# Redesigning a nanobody against a helix-turn-helix protein, one step at a time

The target is a helix-turn-helix protein from Mycolicibacterium.

Target sequence: MVRVPLSPEQIRAGQRLGALIRTARAGRAPDEIARAAGISPETLRKIEVGRMPSPSFGTVVGLCEALGLPLQQAVEVWRGDGDEQIAI

Starting nanobody, numbered sequentially along the chain: QVQLQESGGGLVQAGGSLRLSCAASEHTFTILVTGWFRQAPGKEREFVAAINWIFDRTYYADSVKGRFTISRDNAKRTQYLQMSSLKPEDTAVYYCAARRSALRRVTEETVDYWGQGTQVTVSS

Both the structures and the verdicts on binding below were computed from modelled complexes and the scores of their interfaces; nothing was measured.

## Step 1: T30V, Y59V and S101K

In CDR1, T30 sat against the target's T23 and A24, and its backbone hydrogen-bonded to Q73. Y59 in CDR2 lay against target I86, and S101 in CDR3 hydrogen-bonded to target E76. Interface score for the three substitutions against the target: likely equal to that of the starting design, which stayed the baseline. V30 added contact with target L20 and kept the backbone bond, and V59 still met I86. K101 only grazed E76, however, and R100 lost its backbone bond to Q73. Gains and losses may have cancelled out.

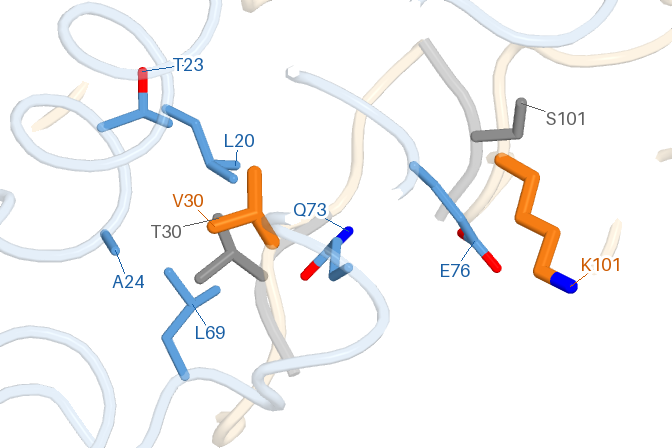
Close-up of T30V and S101K, with the old side chains in gray, the new ones in orange and target residues L20, T23, A24, L69, Q73 and E76 in blue. Dashes in these pictures mark polar contacts in a single prediction; only those that persist from model to model count as bonds in the text.

## Step 2: F29N, L32F and R105K

F29 in CDR1 rested on the target's P70. Nearby L32 had light contact with target L20, Q73 and V77, while R105 in CDR3 brushed I86 and A87. Flagging F29N, L32F and R105K: probably looser than the baseline, which was kept. The model could not place any of the three new side chains reliably, so contacts offer no firm explanation. One plausible factor is that polar asparagine is a poor substitute for phenylalanine beside a proline.

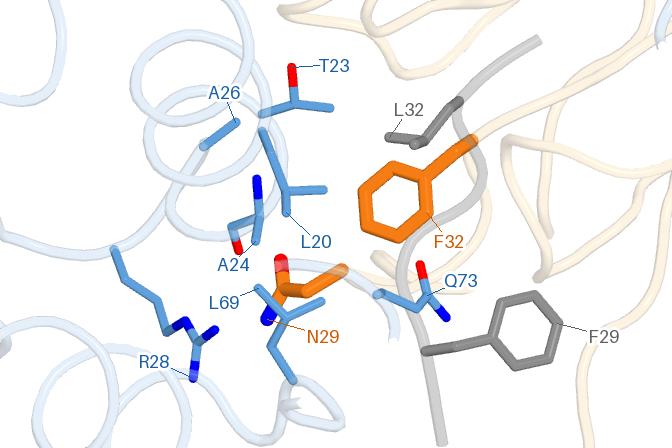
Close-up of F29N and L32F, with target residues L20, T23, A24, A26, R28, L69 and Q73.

## Step 3: F29L and S101L

The same F29, still on target P70, became leucine, and S101, with its hydrogen bond to target E76, did too. Taken together, F29L and S101L appeared to disfavor binding in the prediction, and the baseline stood. Neither leucine was placed with confidence. Leucine cannot hydrogen-bond through its side chain, which may have counted against it beside the acidic E76.

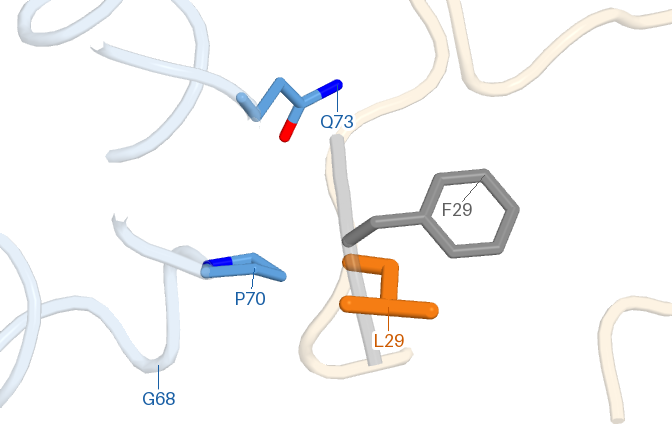
Close-up of F29L, with target residues G68, P70 and Q73.

## Step 4: A102I and L103K

These neighbors sit in CDR3. A102 had no lasting contact with the target, and L103 touched G82, D83 and I86 only lightly. After A102I and L103K, the predicted affinity for the target was higher, and the pair became the new baseline. I102 now lay against target E76, V77 and D83, and its backbone hydrogen-bonded to E76 and to the backbone of D83. K103 settled against E76. A larger nonpolar side chain suits V77, and a positive one suits E76, though the two changes were not separated.

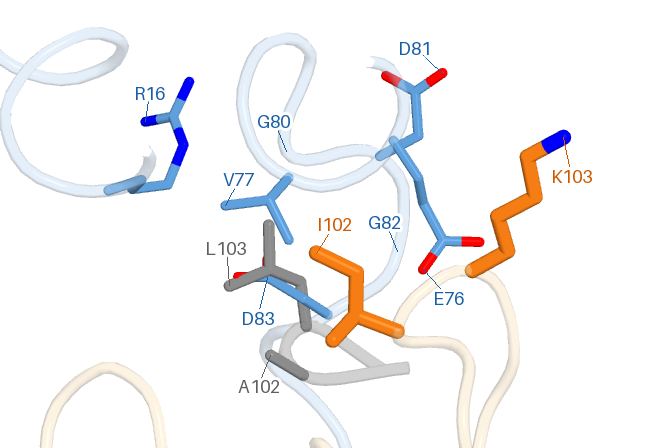
Close-up of A102I and L103K, with target residues R16, E76, V77, G80, D81, G82 and D83.

## Step 5: S101R and R105S

S101 still hydrogen-bonded to target E76, and R105 had slight contact with Q85 and A87. Interface score for S101R and R105S against the target: likely far worse than that of the baseline, which was retained. R101 made only loose contact with E76 despite its opposite charge, and S105 just reached Q85. I102 also lost its backbone bond to E76. The bulk of arginine may have disturbed its neighbor.

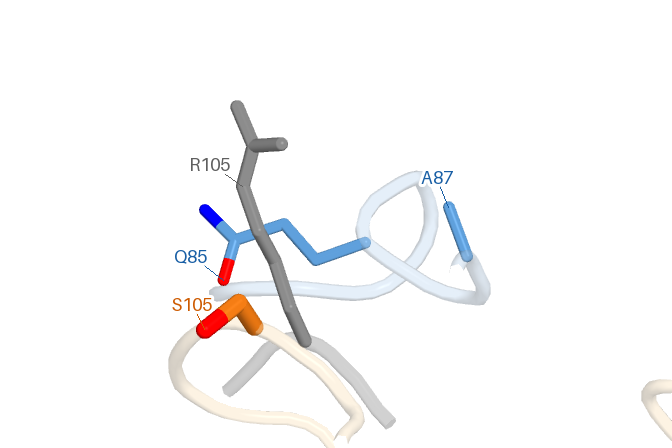
Close-up of R105S, with target residues Q85 and A87.

## Step 6: S101N and I102F

This step changed S101, bonded to target E76, and I102, which held E76, V77 and D83. Flagging S101N and I102F: probably looser than the baseline, which did not change. N101 had no stable contact. F102 lay against target V77, G82 and D83 but lost both backbone bonds, and K103 came away from E76. The larger aromatic ring may not fit where isoleucine did.

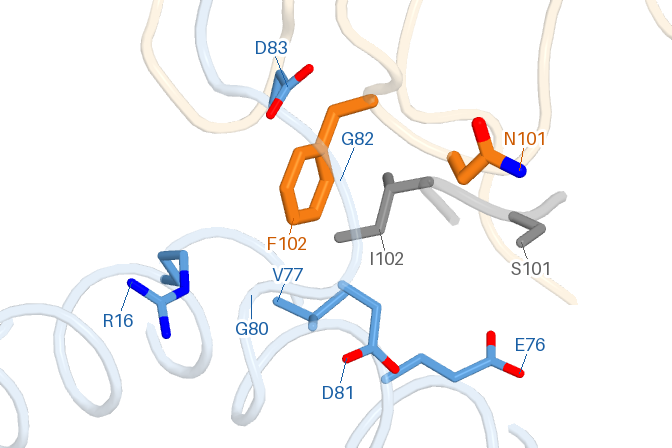
Close-up of S101N and I102F, with target residues R16, E76, V77, G80, D81, G82 and D83.

## Step 7: T30S, I102A and K103L

T30 lay against target L20, T23 and A24, I102 against E76, V77 and D83, and K103 against E76. As a set, T30S, I102A and K103L appeared to disfavor binding in the model, so the baseline remained. S30 kept only its backbone bond to Q73, and A102 made faint contact with D83 and E84. L103 still met E76, but without a charge to match it. The whole pose shifted, too. Lost nonpolar surface at 30 and 102 is a likely contributor.

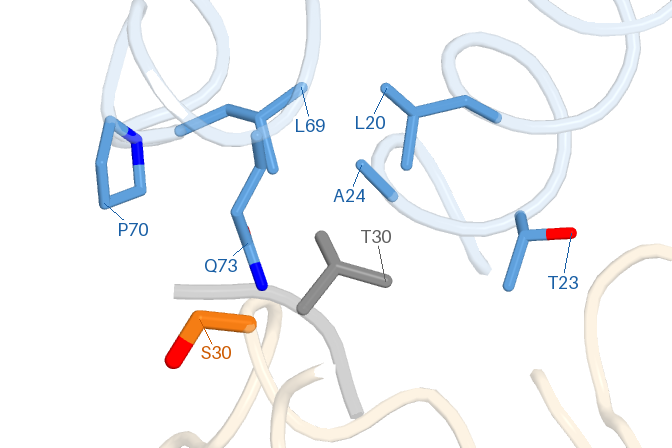
Close-up of T30S, with target residues L20, T23, A24, L69, P70 and Q73.

## Step 8: K103A and V106A

K103 lay against target E76, and V106, also in CDR3, against I86. After K103A and V106A, the predicted affinity for the target was lower, and the baseline was unchanged. A103 only skimmed E76 and D81, while A106 still met I86. Alanine carries no charge to complement E76 and offers less surface to I86; either could have mattered.

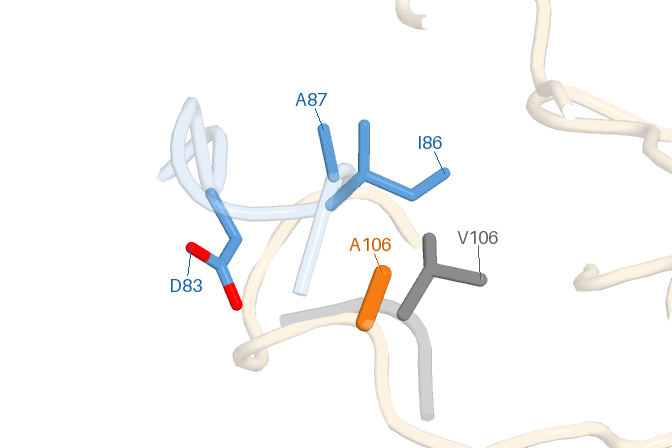
Close-up of V106A, with target residues D83, I86 and A87.

## Step 9: F29L and S101Y

F29 rested on target P70, and S101 hydrogen-bonded to E76. Interface score for F29L and S101Y against the target: likely worse than that of the baseline, which carried on. L29 had only passing contact with G68. Y101 gained contact with Q73 and E76, but I102 lost its hold on E76. The bulky tyrosine may have crowded its neighbor out.

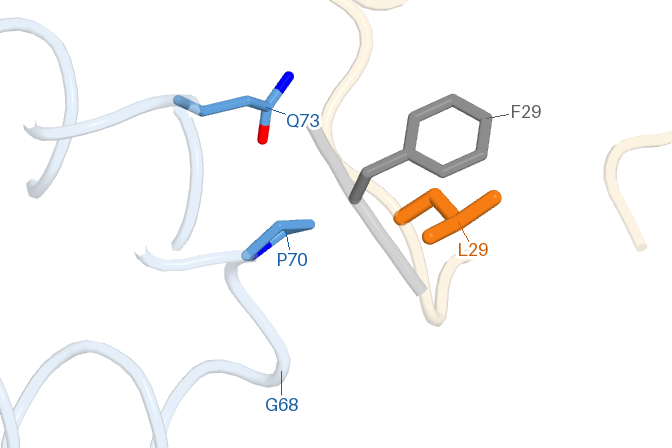
Close-up of F29L, with target residues G68, P70 and Q73.

## Step 10: I102L, R104K and V106F

I102 held target E76, V77 and D83, R104 lightly touched G82 and Q85, and V106 met I86. Flagging I102L, R104K and V106F: probably looser than the baseline, which stayed in place. L102 kept only D83, K104 had no steady contact, and F106 still met I86. S101 also lost its bond to E76. Leucine is as nonpolar as isoleucine but shaped differently, which may be why V77 was no longer covered.

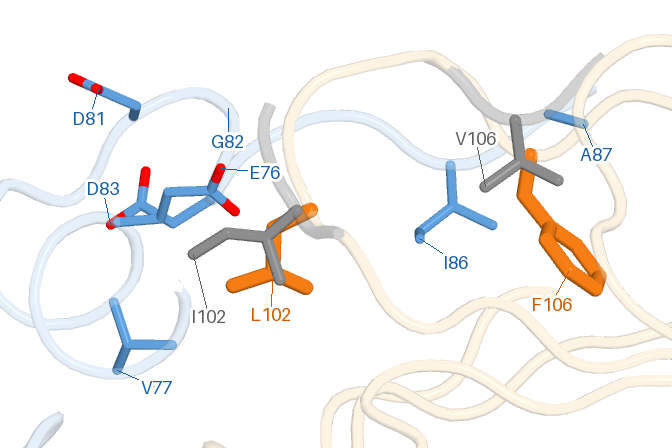
Close-up of I102L and V106F, with target residues E76, V77, D81, G82, D83, I86 and A87.

## Step 11: T30G and I31S

T30 lay against target L20, T23 and A24, and its neighbor I31 slightly touched T23. Together, T30G and I31S appeared to disfavor binding strongly in the prediction, and the baseline held. G30 kept the backbone bond to Q73, S31 had no stable contact, and F29 lost P70. Stripping nonpolar surface from this loop probably weakened its fit.

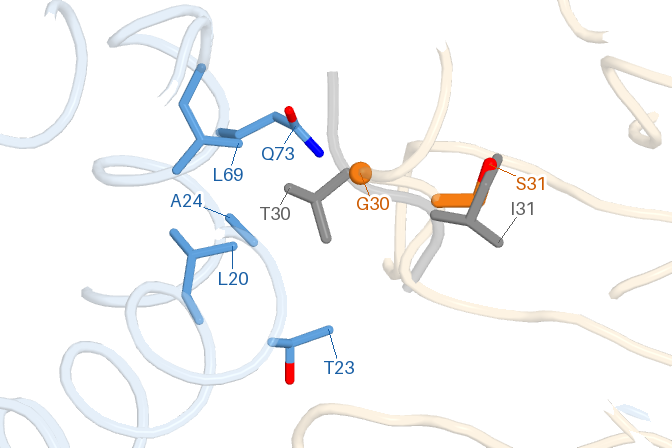
Close-up of T30G and I31S, with target residues L20, T23, A24, L69 and Q73.

## Step 12: F29L, R57K and I102T

F29 rested on target P70, R57 in CDR2 lightly met E84, and I102 held E76, V77 and D83. After F29L, R57K and I102T, the predicted affinity for the target was lower, and the baseline persisted. L29 and K57 had no lasting contact. T102 merely skimmed D81, G82, D83 and E84. Threonine is smaller and more polar than isoleucine, a likely handicap beside V77.

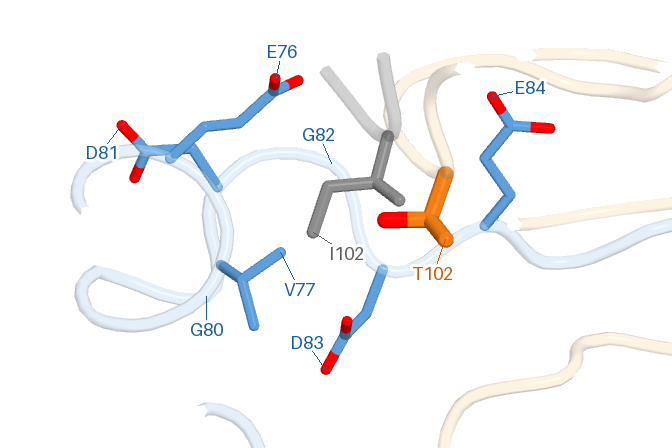
Close-up of I102T, with target residues E76, V77, G80, D81, G82, D83 and E84.

## Step 13: I102R and R105D

I102 held target E76, V77 and D83, and R105 brushed Q85 and A87. Interface score for I102R and R105D against the target: likely far worse than that of the baseline, which was not replaced. R102 formed a salt bridge with D83 but also came near the target's R16, and D105 lay against A87. R100 lost its backbone bond to Q73. Repulsion between the two arginines may have offset the salt bridge.

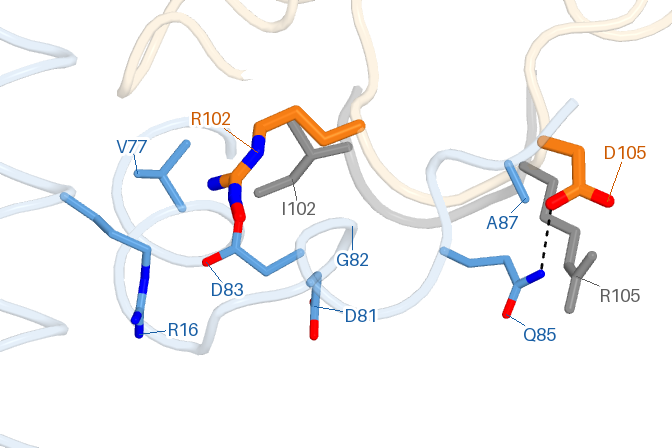
Close-up of I102R and R105D, with target residues R16, V77, D81, G82, D83, Q85 and A87.

## Step 14: F29L, Y59F and R105N

F29 rested on target P70, Y59 on I86, and R105 touched Q85 and A87 in passing. Flagging F29L, Y59F and R105N: probably looser than the baseline, which was left as it was. L29 had no steady contact, F59 still met I86, and N105 only grazed A87. Leucine's smaller, non-aromatic side chain may have cost the contact with P70.

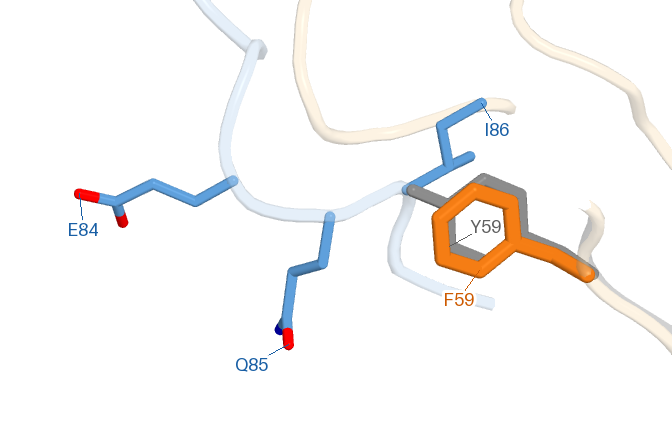
Close-up of Y59F, with target residues E84, Q85 and I86.

## Step 15: Y59Q and I102W

Y59 met target I86, and I102 held E76, V77 and D83. As a pair, Y59Q and I102W appeared to disfavor binding in the model, and the baseline was kept. Q59 still met I86. W102 reached R16, V77 and D83 but gave up both backbone bonds, and S101 lost its bond to E76. Tryptophan may simply be too large here.

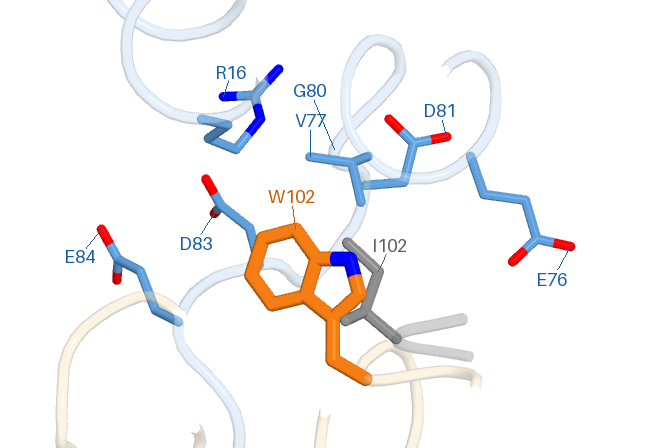
Close-up of I102W, with target residues R16, E76, V77, G80, D81, D83 and E84.

## Step 16: F55R and S101M

F55 in CDR2 lay against target R16, and S101 hydrogen-bonded to E76. After F55R and S101M, the predicted affinity for the target was lower, and the baseline survived. R55 hydrogen-bonded to the backbone of G82 but sat near R16, and M101 lay against E76 while I102 lost it. Two positive charges at R16 probably did not help.

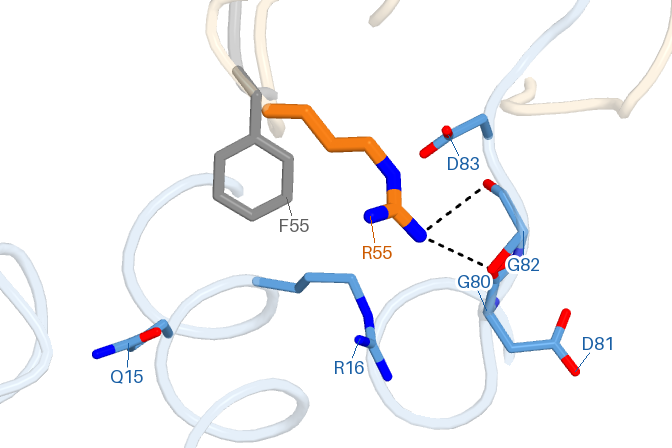
Close-up of F55R, with target residues Q15, R16, G80, D81, G82 and D83.

## Step 17: F55D, R104G and V106F

F55 lay against target R16, R104 lightly touched G82 and Q85, and V106 met I86. Interface score for F55D, R104G and V106F against the target: likely better than that of the baseline, so this set became the new one. D55 had no stable contact, G104 grazed Q85 and I86, F106 still met I86, and K103 gained contact with D81. These contacts do not clearly explain the gain, though aspartate at least avoids a charge clash with R16.

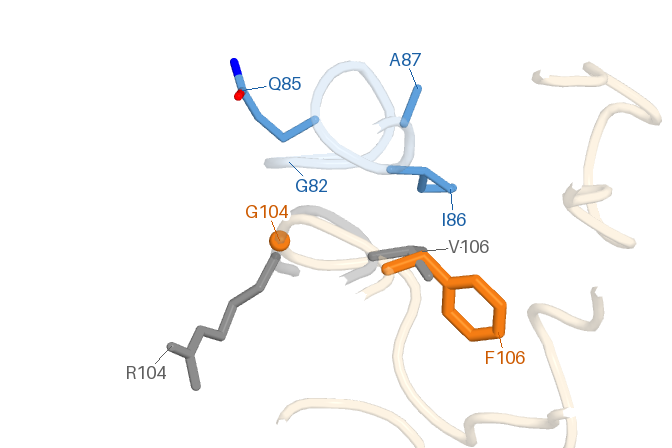
Close-up of R104G and V106F, with target residues G82, Q85, I86 and A87.

## Step 18: F29S and Y59R

In this baseline F29 no longer had a steady target contact, while Y59 met I86. Flagging F29S and Y59R: probably tighter than the baseline, which they replaced. S29 just touched target G68. R59 lay against I88 and hydrogen-bonded to its backbone, and R57 formed a salt bridge with D81. The likeliest source of the gain is the new polar hold on I88, but the pair was not split.

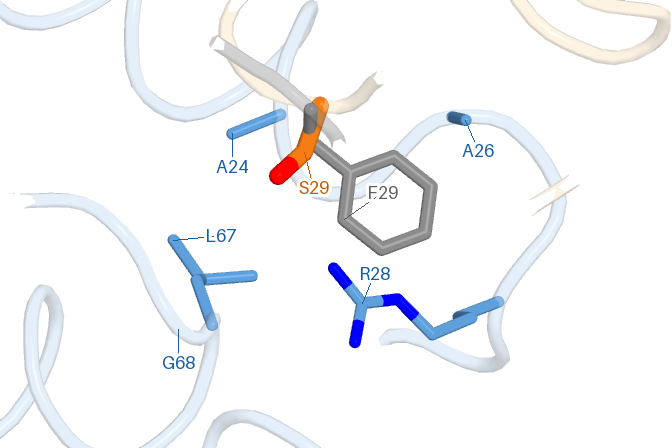
Close-up of F29S, with target residues A24, A26, R28, L67 and G68.

## Step 19: T30V and R57K

T30 now had only its backbone bond to target Q73. R57 had the salt bridge with D81 and a hydrogen bond to the backbone of E84. Taken together, T30V and R57K appeared to be binding-neutral in the prediction, and the baseline stayed. V30 gained L20, A24 and L69 and kept the backbone bond, while K57 had only loose contacts, E84 among them. Added nonpolar contact may have made up for the lost salt bridge.

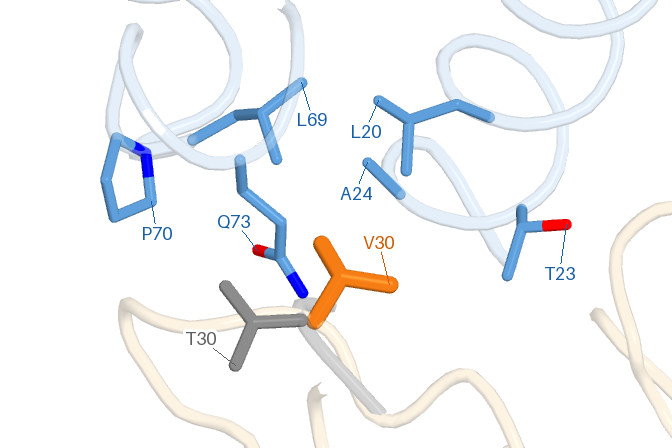
Close-up of T30V, with target residues L20, T23, A24, L69, P70 and Q73.

## The final design

The best design overall was the one from step 18, which carries F29S, F55D, Y59R, A102I, L103K, R104G and V106F. It is predicted to bind far better than the starting nanobody, through a confidently modelled interface.

Final nanobody: QVQLQESGGGLVQAGGSLRLSCAASEHTSTILVTGWFRQAPGKEREFVAAINWIDDRTRYADSVKGRFTISRDNAKRTQYLQMSSLKPEDTAVYYCAARRSIKGRFTEETVDYWGQGTQVTVSS

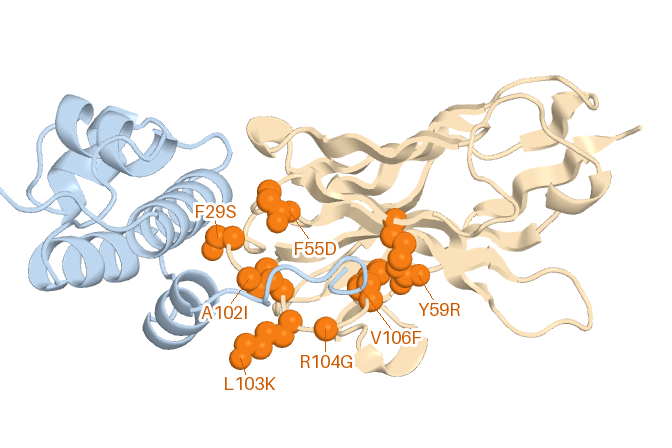
The whole final complex, with the target in pale blue, the binder in pale orange and the side chains that differ from the start as orange spheres.

## What this target wants from a binder

The predictions favor a mid-sized, nonpolar side chain at 102, facing the target's V77 and the G80–D81 turn. Isoleucine arrived in a set that improved the design, and every set that replaced it, whether with something smaller, larger, polar or charged, or with leucine, did worse. Each of those sets held other changes, so the preference is consistent rather than proven.

Around it, the target is acidic, with E76, D81, D83 and E84. Lysine at 103 and arginine at 57 suit that charge, although R57K alongside T30V cost nothing overall. Positive charge is not welcome everywhere: the sets that put arginine at 55 or 102, near the target's R16, did worse.

At the target's tail, arginine at 59 is favored for its hold on I88. Arginine at 105 also meets I88 in the final model, and every set that changed it did worse. Phenylalanine at 106 appeared in both a better and a worse set, so its value is open.

In CDR1, the backbone bond from position 30 to Q73 persisted with every residue tried there. Threonine or valine looks suitable; the sets with serine or glycine did worse. Position 29 is less clear: leucine and asparagine appeared only in weaker sets, yet serine came in with a stronger one.

Finally, the predictions favor keeping serine at 101, since no replacement there came with a gain and most came with a loss. Bulk at that position is best avoided, as it may disturb I102 next door.